Engineer: The target is a bacterial death-on-curing family toxin from a type II toxin-antitoxin system: MTALPRFLSADIAIAVHDRQLAEHGGPAGVKDMGLLESAMARPVNKHAHGEEDLCALAAAYAYGIARNHPFVDGNKRTAWVIARLFLKLNAVEIIFEKVDAIEVVLALAAGECPENALAAWFQTRVVVE

The starting design is a 68-residue minibinder: DEDDDEDDDDLDEDDKHINKIARLLIKAYAKQEDDDDDNDKDRKERAKKLMKEYKKFLKDVFKEWPGQ

The predicted pose of the binder on its target:
Amino acid sequence: MTALPRFLSADIAIAVHDRQLAEHGGPAGVKDMGLLESAMARPVNKHAHGEEDLCALAAAYAYGIARNHPFVDGNKRTAWVIARLFLKLNAVEIIFEKVDAIEVVLALAAGECPENALAAWFQTRVVVE
Amino acid sequence: DEDDDEDDDDLDEDDKHINKIARLLIKAYAKQEDDDDDNDKDRKERAKKLMKEYKKFLKDVFKEWPGQ
């Protein structure tokens, strides 16, 4: 009936993170694979429990990565890229200013942005039509 | 002509990682091409198109989060 969302796996998140390090430098590595797998499972679990909103699922990716800190470095950038990639893969277009994206991800990582506020941040930026 | 150390490695520092991500996305999400069309050339060409599309998107997304 409804198509399943296209979810991202931990190996995709690792490849995204590797790209961030190749571009920006920084110490390599997954600090904790269990925390990464937990972060990547979060949107799948929310969807399994009835969450249908793709923006909420994207927020769950970014929240999980930014809060769990599974990588040695680059967690904020990876959190953003994974959420953006998820939305794009699921045909959700958003429009935003780069500075606003940085600010929301910094707030998220500092524990100052609840997951549902991040979901609303995406939801209010969806381009309809 | 290509260089000795496969010049692609420097150009591909971004492309190599982006290629890997794009291949993972294609493996996970691209619908199987029509099997009834046993034309390997067509399947290969569609995969090339998806690869190009995902690579472009990935380059744009990585460019959005700079740098700074």

What is the site like?

Analyst: It is mostly helical. The target's Ile12, Val16, Trp80, Val81, Leu85 and Leu89 offer nonpolar surface, alongside charged Arg19, Glu23 and Arg84. Two binder helices and a following loop lie against it. All structures and effects here are computed, and none is confirmed by experiment.

Engineer: What do the binder swaps L24F, Y54E and V61R do?

Analyst: They are predicted to weaken binding greatly, leaving no reliable pose. Binder Tyr54 and Val61 originally rest on target Leu89 and Val81, so charges there plausibly clash with nonpolar surroundings.

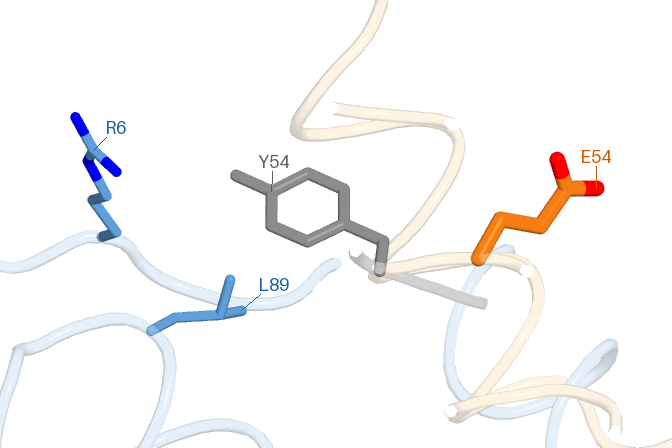
Y54E laid onto the earlier pose near target Arg6 and Leu89, with the old side chain gray, the new orange and target residues blue. These views use one predicted model apiece and draw its polar contacts as dashes; the text goes by what most predictions agree on, which may be fewer bonds.

Engineer: And E13D, K63R and E64Q?

Analyst: Computed binding hardly moves. Binder Gln64 replaces a salt bridge to target Arg84 with a hydrogen bond, suggesting the charge is dispensable. The other swaps make no lasting contact.

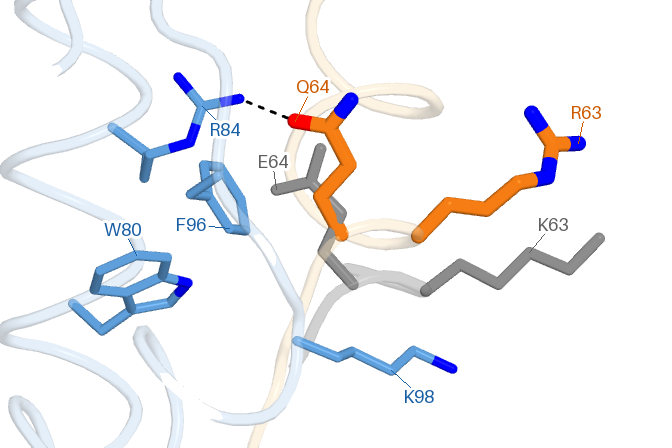
E64Q and K63R with target Trp80, Arg84, Phe96 and Lys98.

Engineer: What about L24T, L58S and W65M?

Analyst: This variant ranks far worse, with its placement uncertain. Small polar side chains replace leucines covering target Ile12 and Leu85, and the ring against target Trp80 disappears. Lost nonpolar packing is a likely cause.

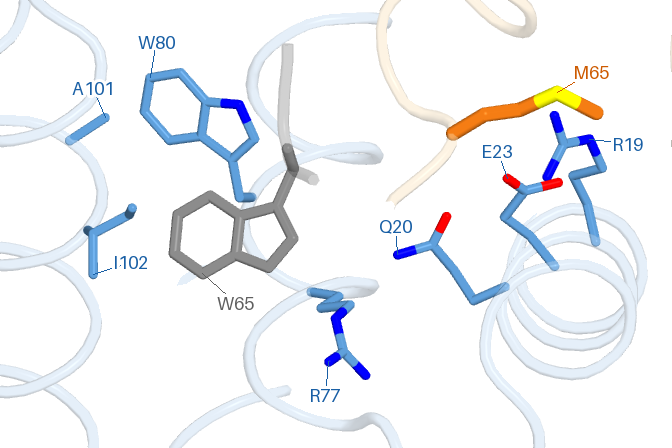
W65M laid onto the earlier pose near target Arg77, Trp80 and Ile102.

Engineer: L24I, Y29F and Q68H?

Analyst: The ranking is about level. Binder Ile24 still covers target Ile12. Binder Phe29 stays against target Arg6 and Leu89 but lacks the hydroxyl that bonds to the target's Phe7 backbone, so the ring may matter more.

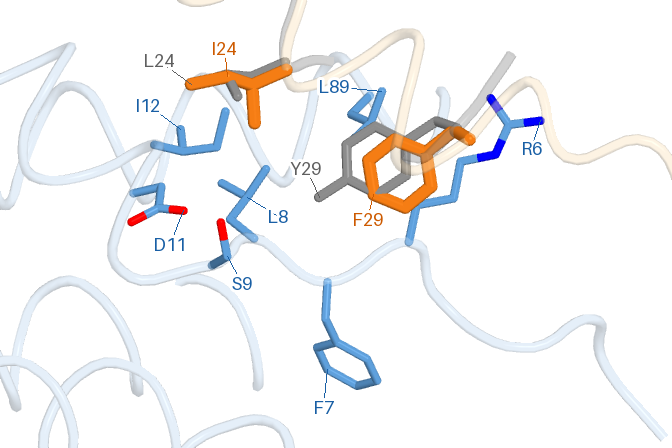
Y29F and L24I with target Arg6, Phe7, Ile12 and Leu89.

Engineer: How about I18R, Y54Q and P66I?

Analyst: Computed binding goes down sharply, and no dependable pose emerges. Binder Tyr54 again gives up the ring that meets target Leu89, while an arginine near target Arg19 could add repulsion.

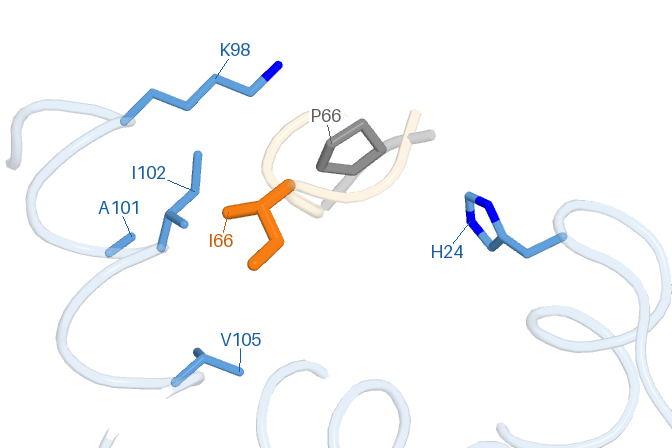
P66I near target His24, Lys98 and Ile102.

Engineer: What happens with A28L, V61I and W65L?

Analyst: They are predicted to boost binding, making this the current lead. Binder Ile61 extends beyond target Val81 to Arg84 and Leu85, and binder Leu28 newly grazes target Ile12. Binder Leu65 keeps tryptophan's partners, including target Trp80 and Ile102. Fuller nonpolar coverage may explain the gain.

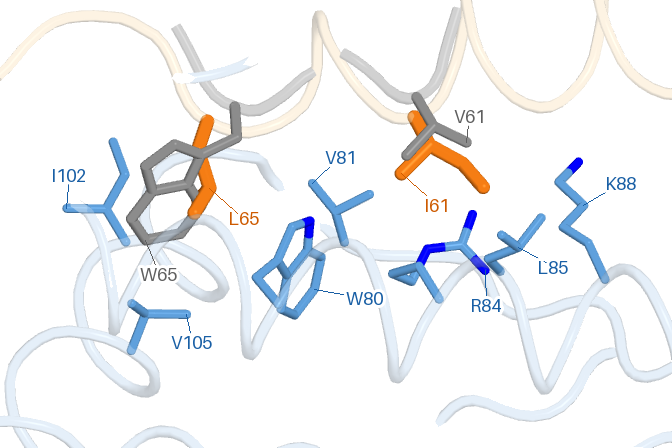
W65L and V61I with target Trp80, Val81, Arg84, Leu85 and Ile102.

Engineer: On that lead, I21L, F57I and Q68E?

Analyst: Predicted binding holds steady. Binder Leu21 adds target Ile12 to its contacts with Ala15 and Val16, and binder Ile57 leans on target Lys88 as phenylalanine does. The binder's last residue loses a backbone hydrogen bond to target Arg77.

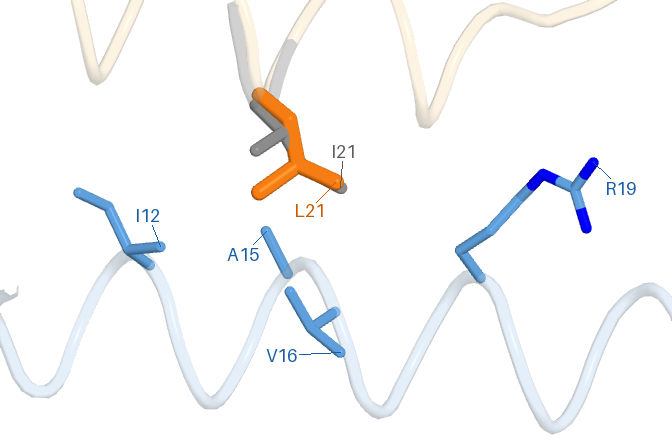
I21L with target Ile12, Ala15, Val16 and Arg19.

Engineer: Y29M, I61L, L65F and G67W?

Analyst: This variant ranks worse. Binder Met29 loses target Leu89 and the bond to Phe7, and binder Phe65 loses target Arg77. Those losses may outweigh binder Trp67's new packing on target Arg77 and Ile102.

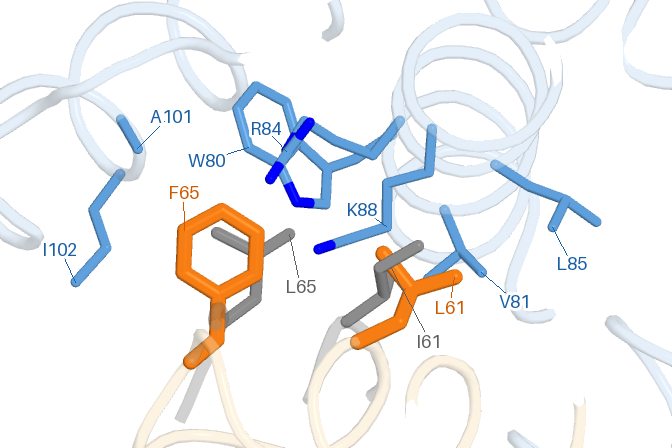
L65F and I61L with target Trp80, Val81, Leu85 and Ile102.

Engineer: What of H17K, I18V and P66S?

Analyst: Computed binding is essentially unchanged. Binder Lys17 keeps target Arg19 and Ala22 but leaves Asp18, binder Val18 settles against target Arg19, and binder Ser66 lets go of target Ile102. These positions seem forgiving.

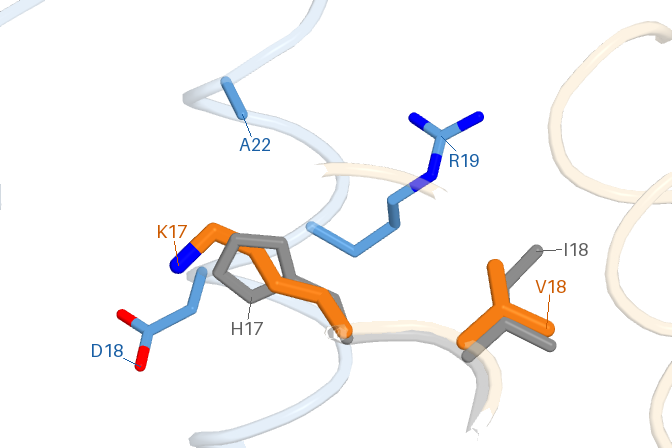
H17K and I18V with target Asp18, Arg19 and Ala22.

Engineer: D34G, K49R and F57I?

Analyst: Computed binding goes up, and these swaps join the current lead. The contacts don't show why: binder positions 34 and 49 have no stable target partner, and position 57 keeps target Lys88.

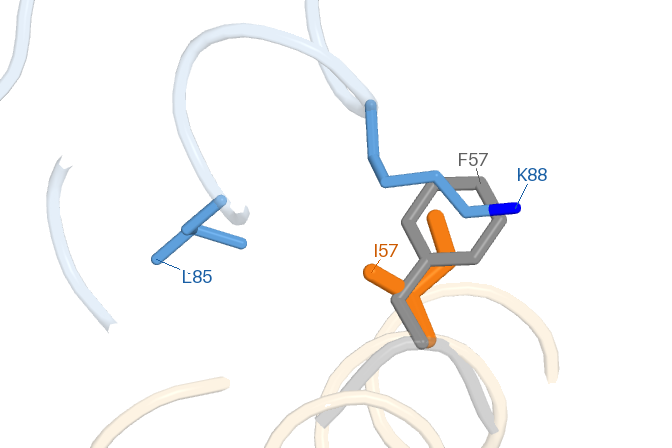
F57I with target Leu85 and Lys88.

Engineer: And I18M, I21V and L25F?

Analyst: They are predicted to diminish binding. Binder Phe25 spreads beyond target Ile12 and Leu85 to Leu8 and Leu89, while binder Tyr29 loses that same Leu89. The larger ring may crowd its neighbor, though the other swaps could contribute.

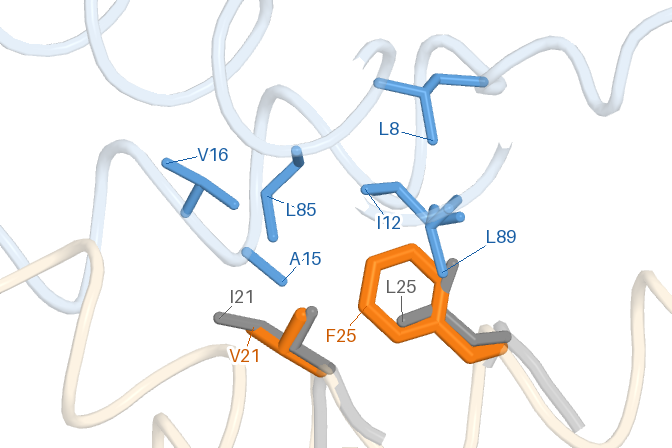
L25F and I21V with target Leu8, Ile12, Val16, Leu85 and Leu89.

Engineer: What about D15N, L58E and E64F?

Analyst: The variant ranks much worse, and the pose shifts. Binder Glu58 abandons target Leu85 for Arg19 and Gln20, while binder Asn15 loses the salt bridge to target Arg19. Binder Phe64 meets target Ile102 instead of Trp80, Arg84 and Phe96. The new contacts apparently cannot replace the old.

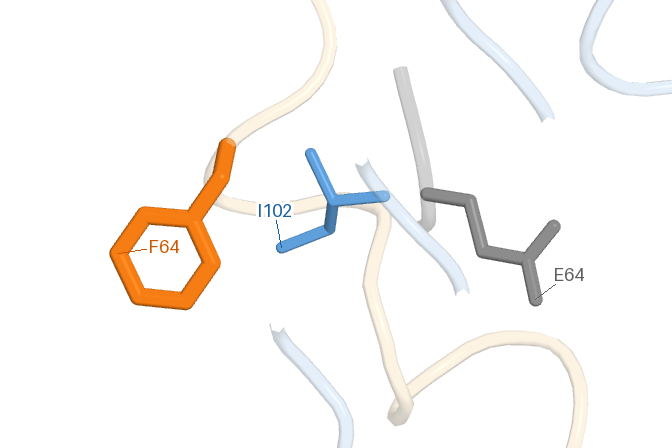
E64F near target Ile102, with the old binder laid onto the new pose.

Engineer: L28W, I61K and E64I?

Analyst: These are predicted to weaken binding severely, with no trustworthy pose. A charge replaces the isoleucine covering target Val81 and Leu85, and binder position 64 can no longer hydrogen-bond to target Trp80 or Arg84. Either could be costly.

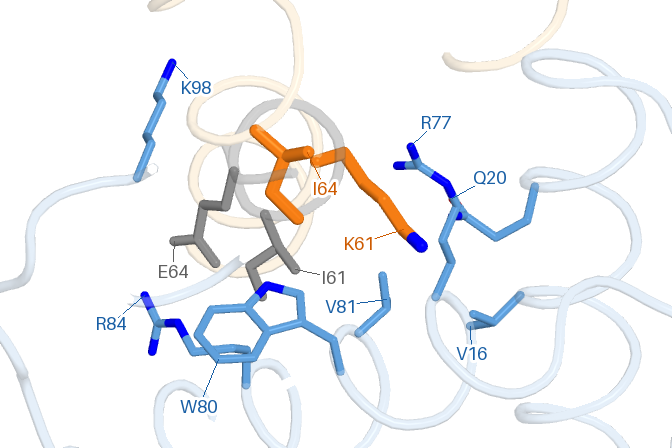
E64I and I61K laid onto the earlier pose near target Trp80, Val81 and Arg84.

Engineer: How do H17Y, E33W, L58M and K63E fare?

Analyst: They rank about the same. Binder Tyr17 keeps histidine's partners, and binder Met58 preserves nonpolar contact with target Leu85. Binder position 63 bonds to target Lys98 through its own backbone, which may explain why reversing its charge is tolerated.

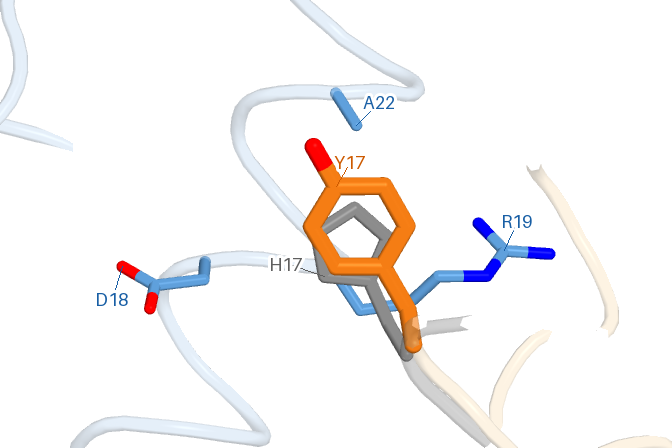
H17Y with target Asp18, Arg19 and Ala22.

Engineer: K20E, L24M, Y54K and I57Q?

Analyst: Computed binding goes down steeply, and the pose is unresolved. Binder positions 54 and 57 lose side chains that pack against target Leu89 and Lys88. Every variant replacing binder Tyr54 has fared badly, though it never changes alone.

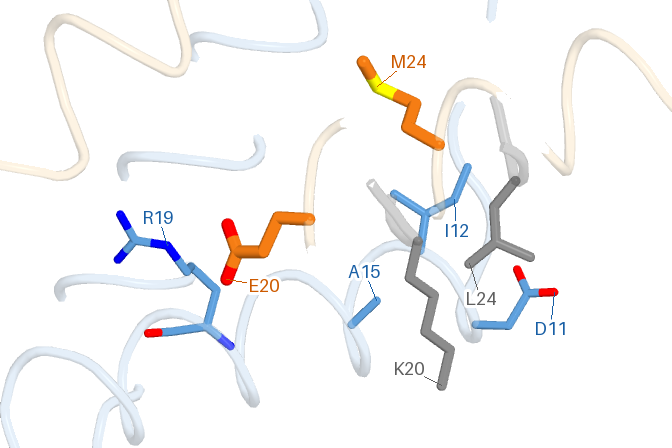
L24M and K20E laid onto the earlier pose near target Asp11, Ile12 and Ala15.

Engineer: H17E, I61V and P66R?

Analyst: There is little predicted difference. Binder Val61 loses target Leu85. Binder Arg66 gains a salt bridge to target Glu23 but sits near the like-charged Arg19, so the effects may cancel.

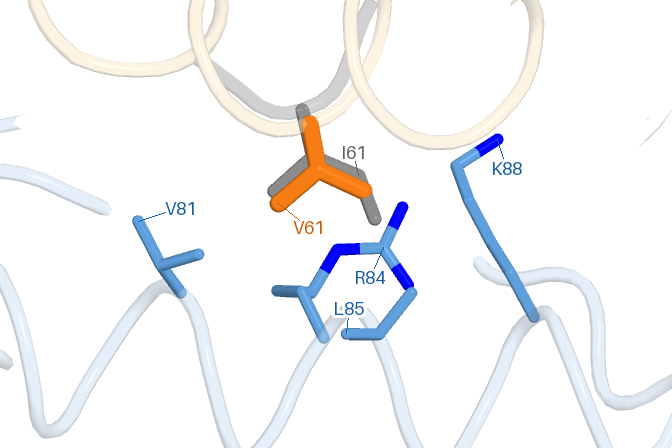
I61V with target Val81, Arg84, Leu85 and Lys88.

Engineer: What about D4S, D35I, F62Q and P66S?

Analyst: They are predicted to strengthen binding and pass into the current lead. Binder Phe62 packs on target Val16, Arg19, Gln20 and Val81, whereas glutamine hydrogen-bonds to Arg19, Gln20 and Glu23. An amide plausibly suits that polar cluster, but no variant isolates it. Binder positions 4 and 35 stay clear of the target.

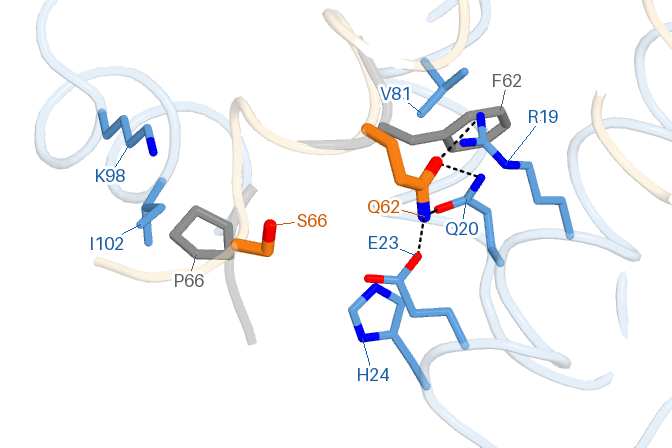
F62Q and P66S with target Arg19, Gln20, Glu23 and Lys98.

Engineer: And D14L, Y29G and E64N?

Analyst: This ranks far worse, without a credible pose. It removes the binder's salt bridges to target Arg19 and Arg84, and the ring against target Arg6 and Leu89. Asparagine may be too short to bond as glutamate or glutamine does.

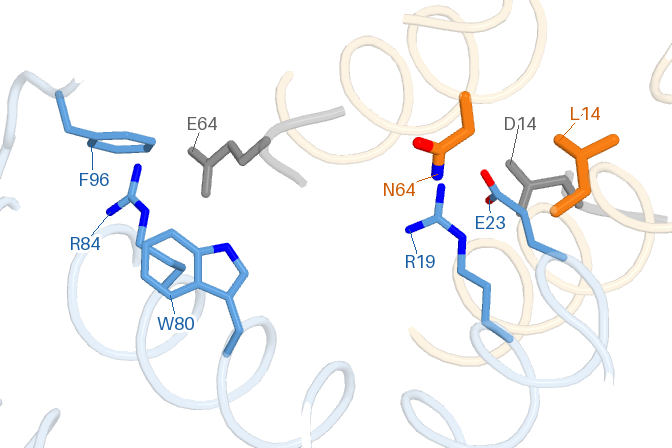
E64N and D14L laid onto the earlier pose near target Arg19, Trp80 and Arg84.

Engineer: Which design is best overall?

Analyst: The current lead, which ranks far better than the start and has a confidently predicted interface. It carries D4S, A28L, D34G, D35I, K49R, F57I, V61I, F62Q, W65L and P66S: DEDSDEDDDDLDEDDKHINKIARLLIKLYAKQEGIDDDNDKDRKERAKRLMKEYKKILKDIQKELSGQ

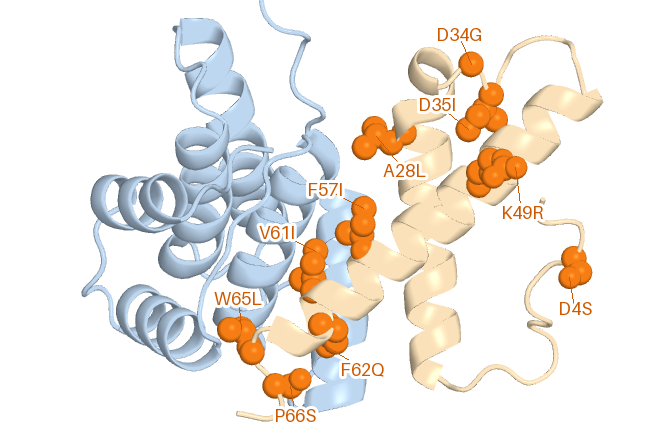
The final complex, target pale blue and binder pale orange, with side chains that differ from the start as orange spheres.

Engineer: So what does this target want from a binder?

Analyst: The predictions favor aliphatic side chains at binder positions 21, 24, 25 and 28, over target Ile12, Ala15 and Val16. They also favor Leu58 and Ile61 over target Val81 and Leu85, and binder Leu65 against target Trp80 and Ile102. Aromatic rings at binder positions 29 and 54 cover target Leu89.

Polar partners suit the rest: binder Asp14 for target Arg19, binder Gln62 for target Arg19, Gln20 and Glu23, and glutamate or glutamine at binder position 64 for target Arg84.

The predictions argue against charged or polar replacements at binder positions 54, 58 and 61, losing the ring at 29, and nonpolar or shortened side chains at 64. Swaps always come in groups here, so each preference is an inference.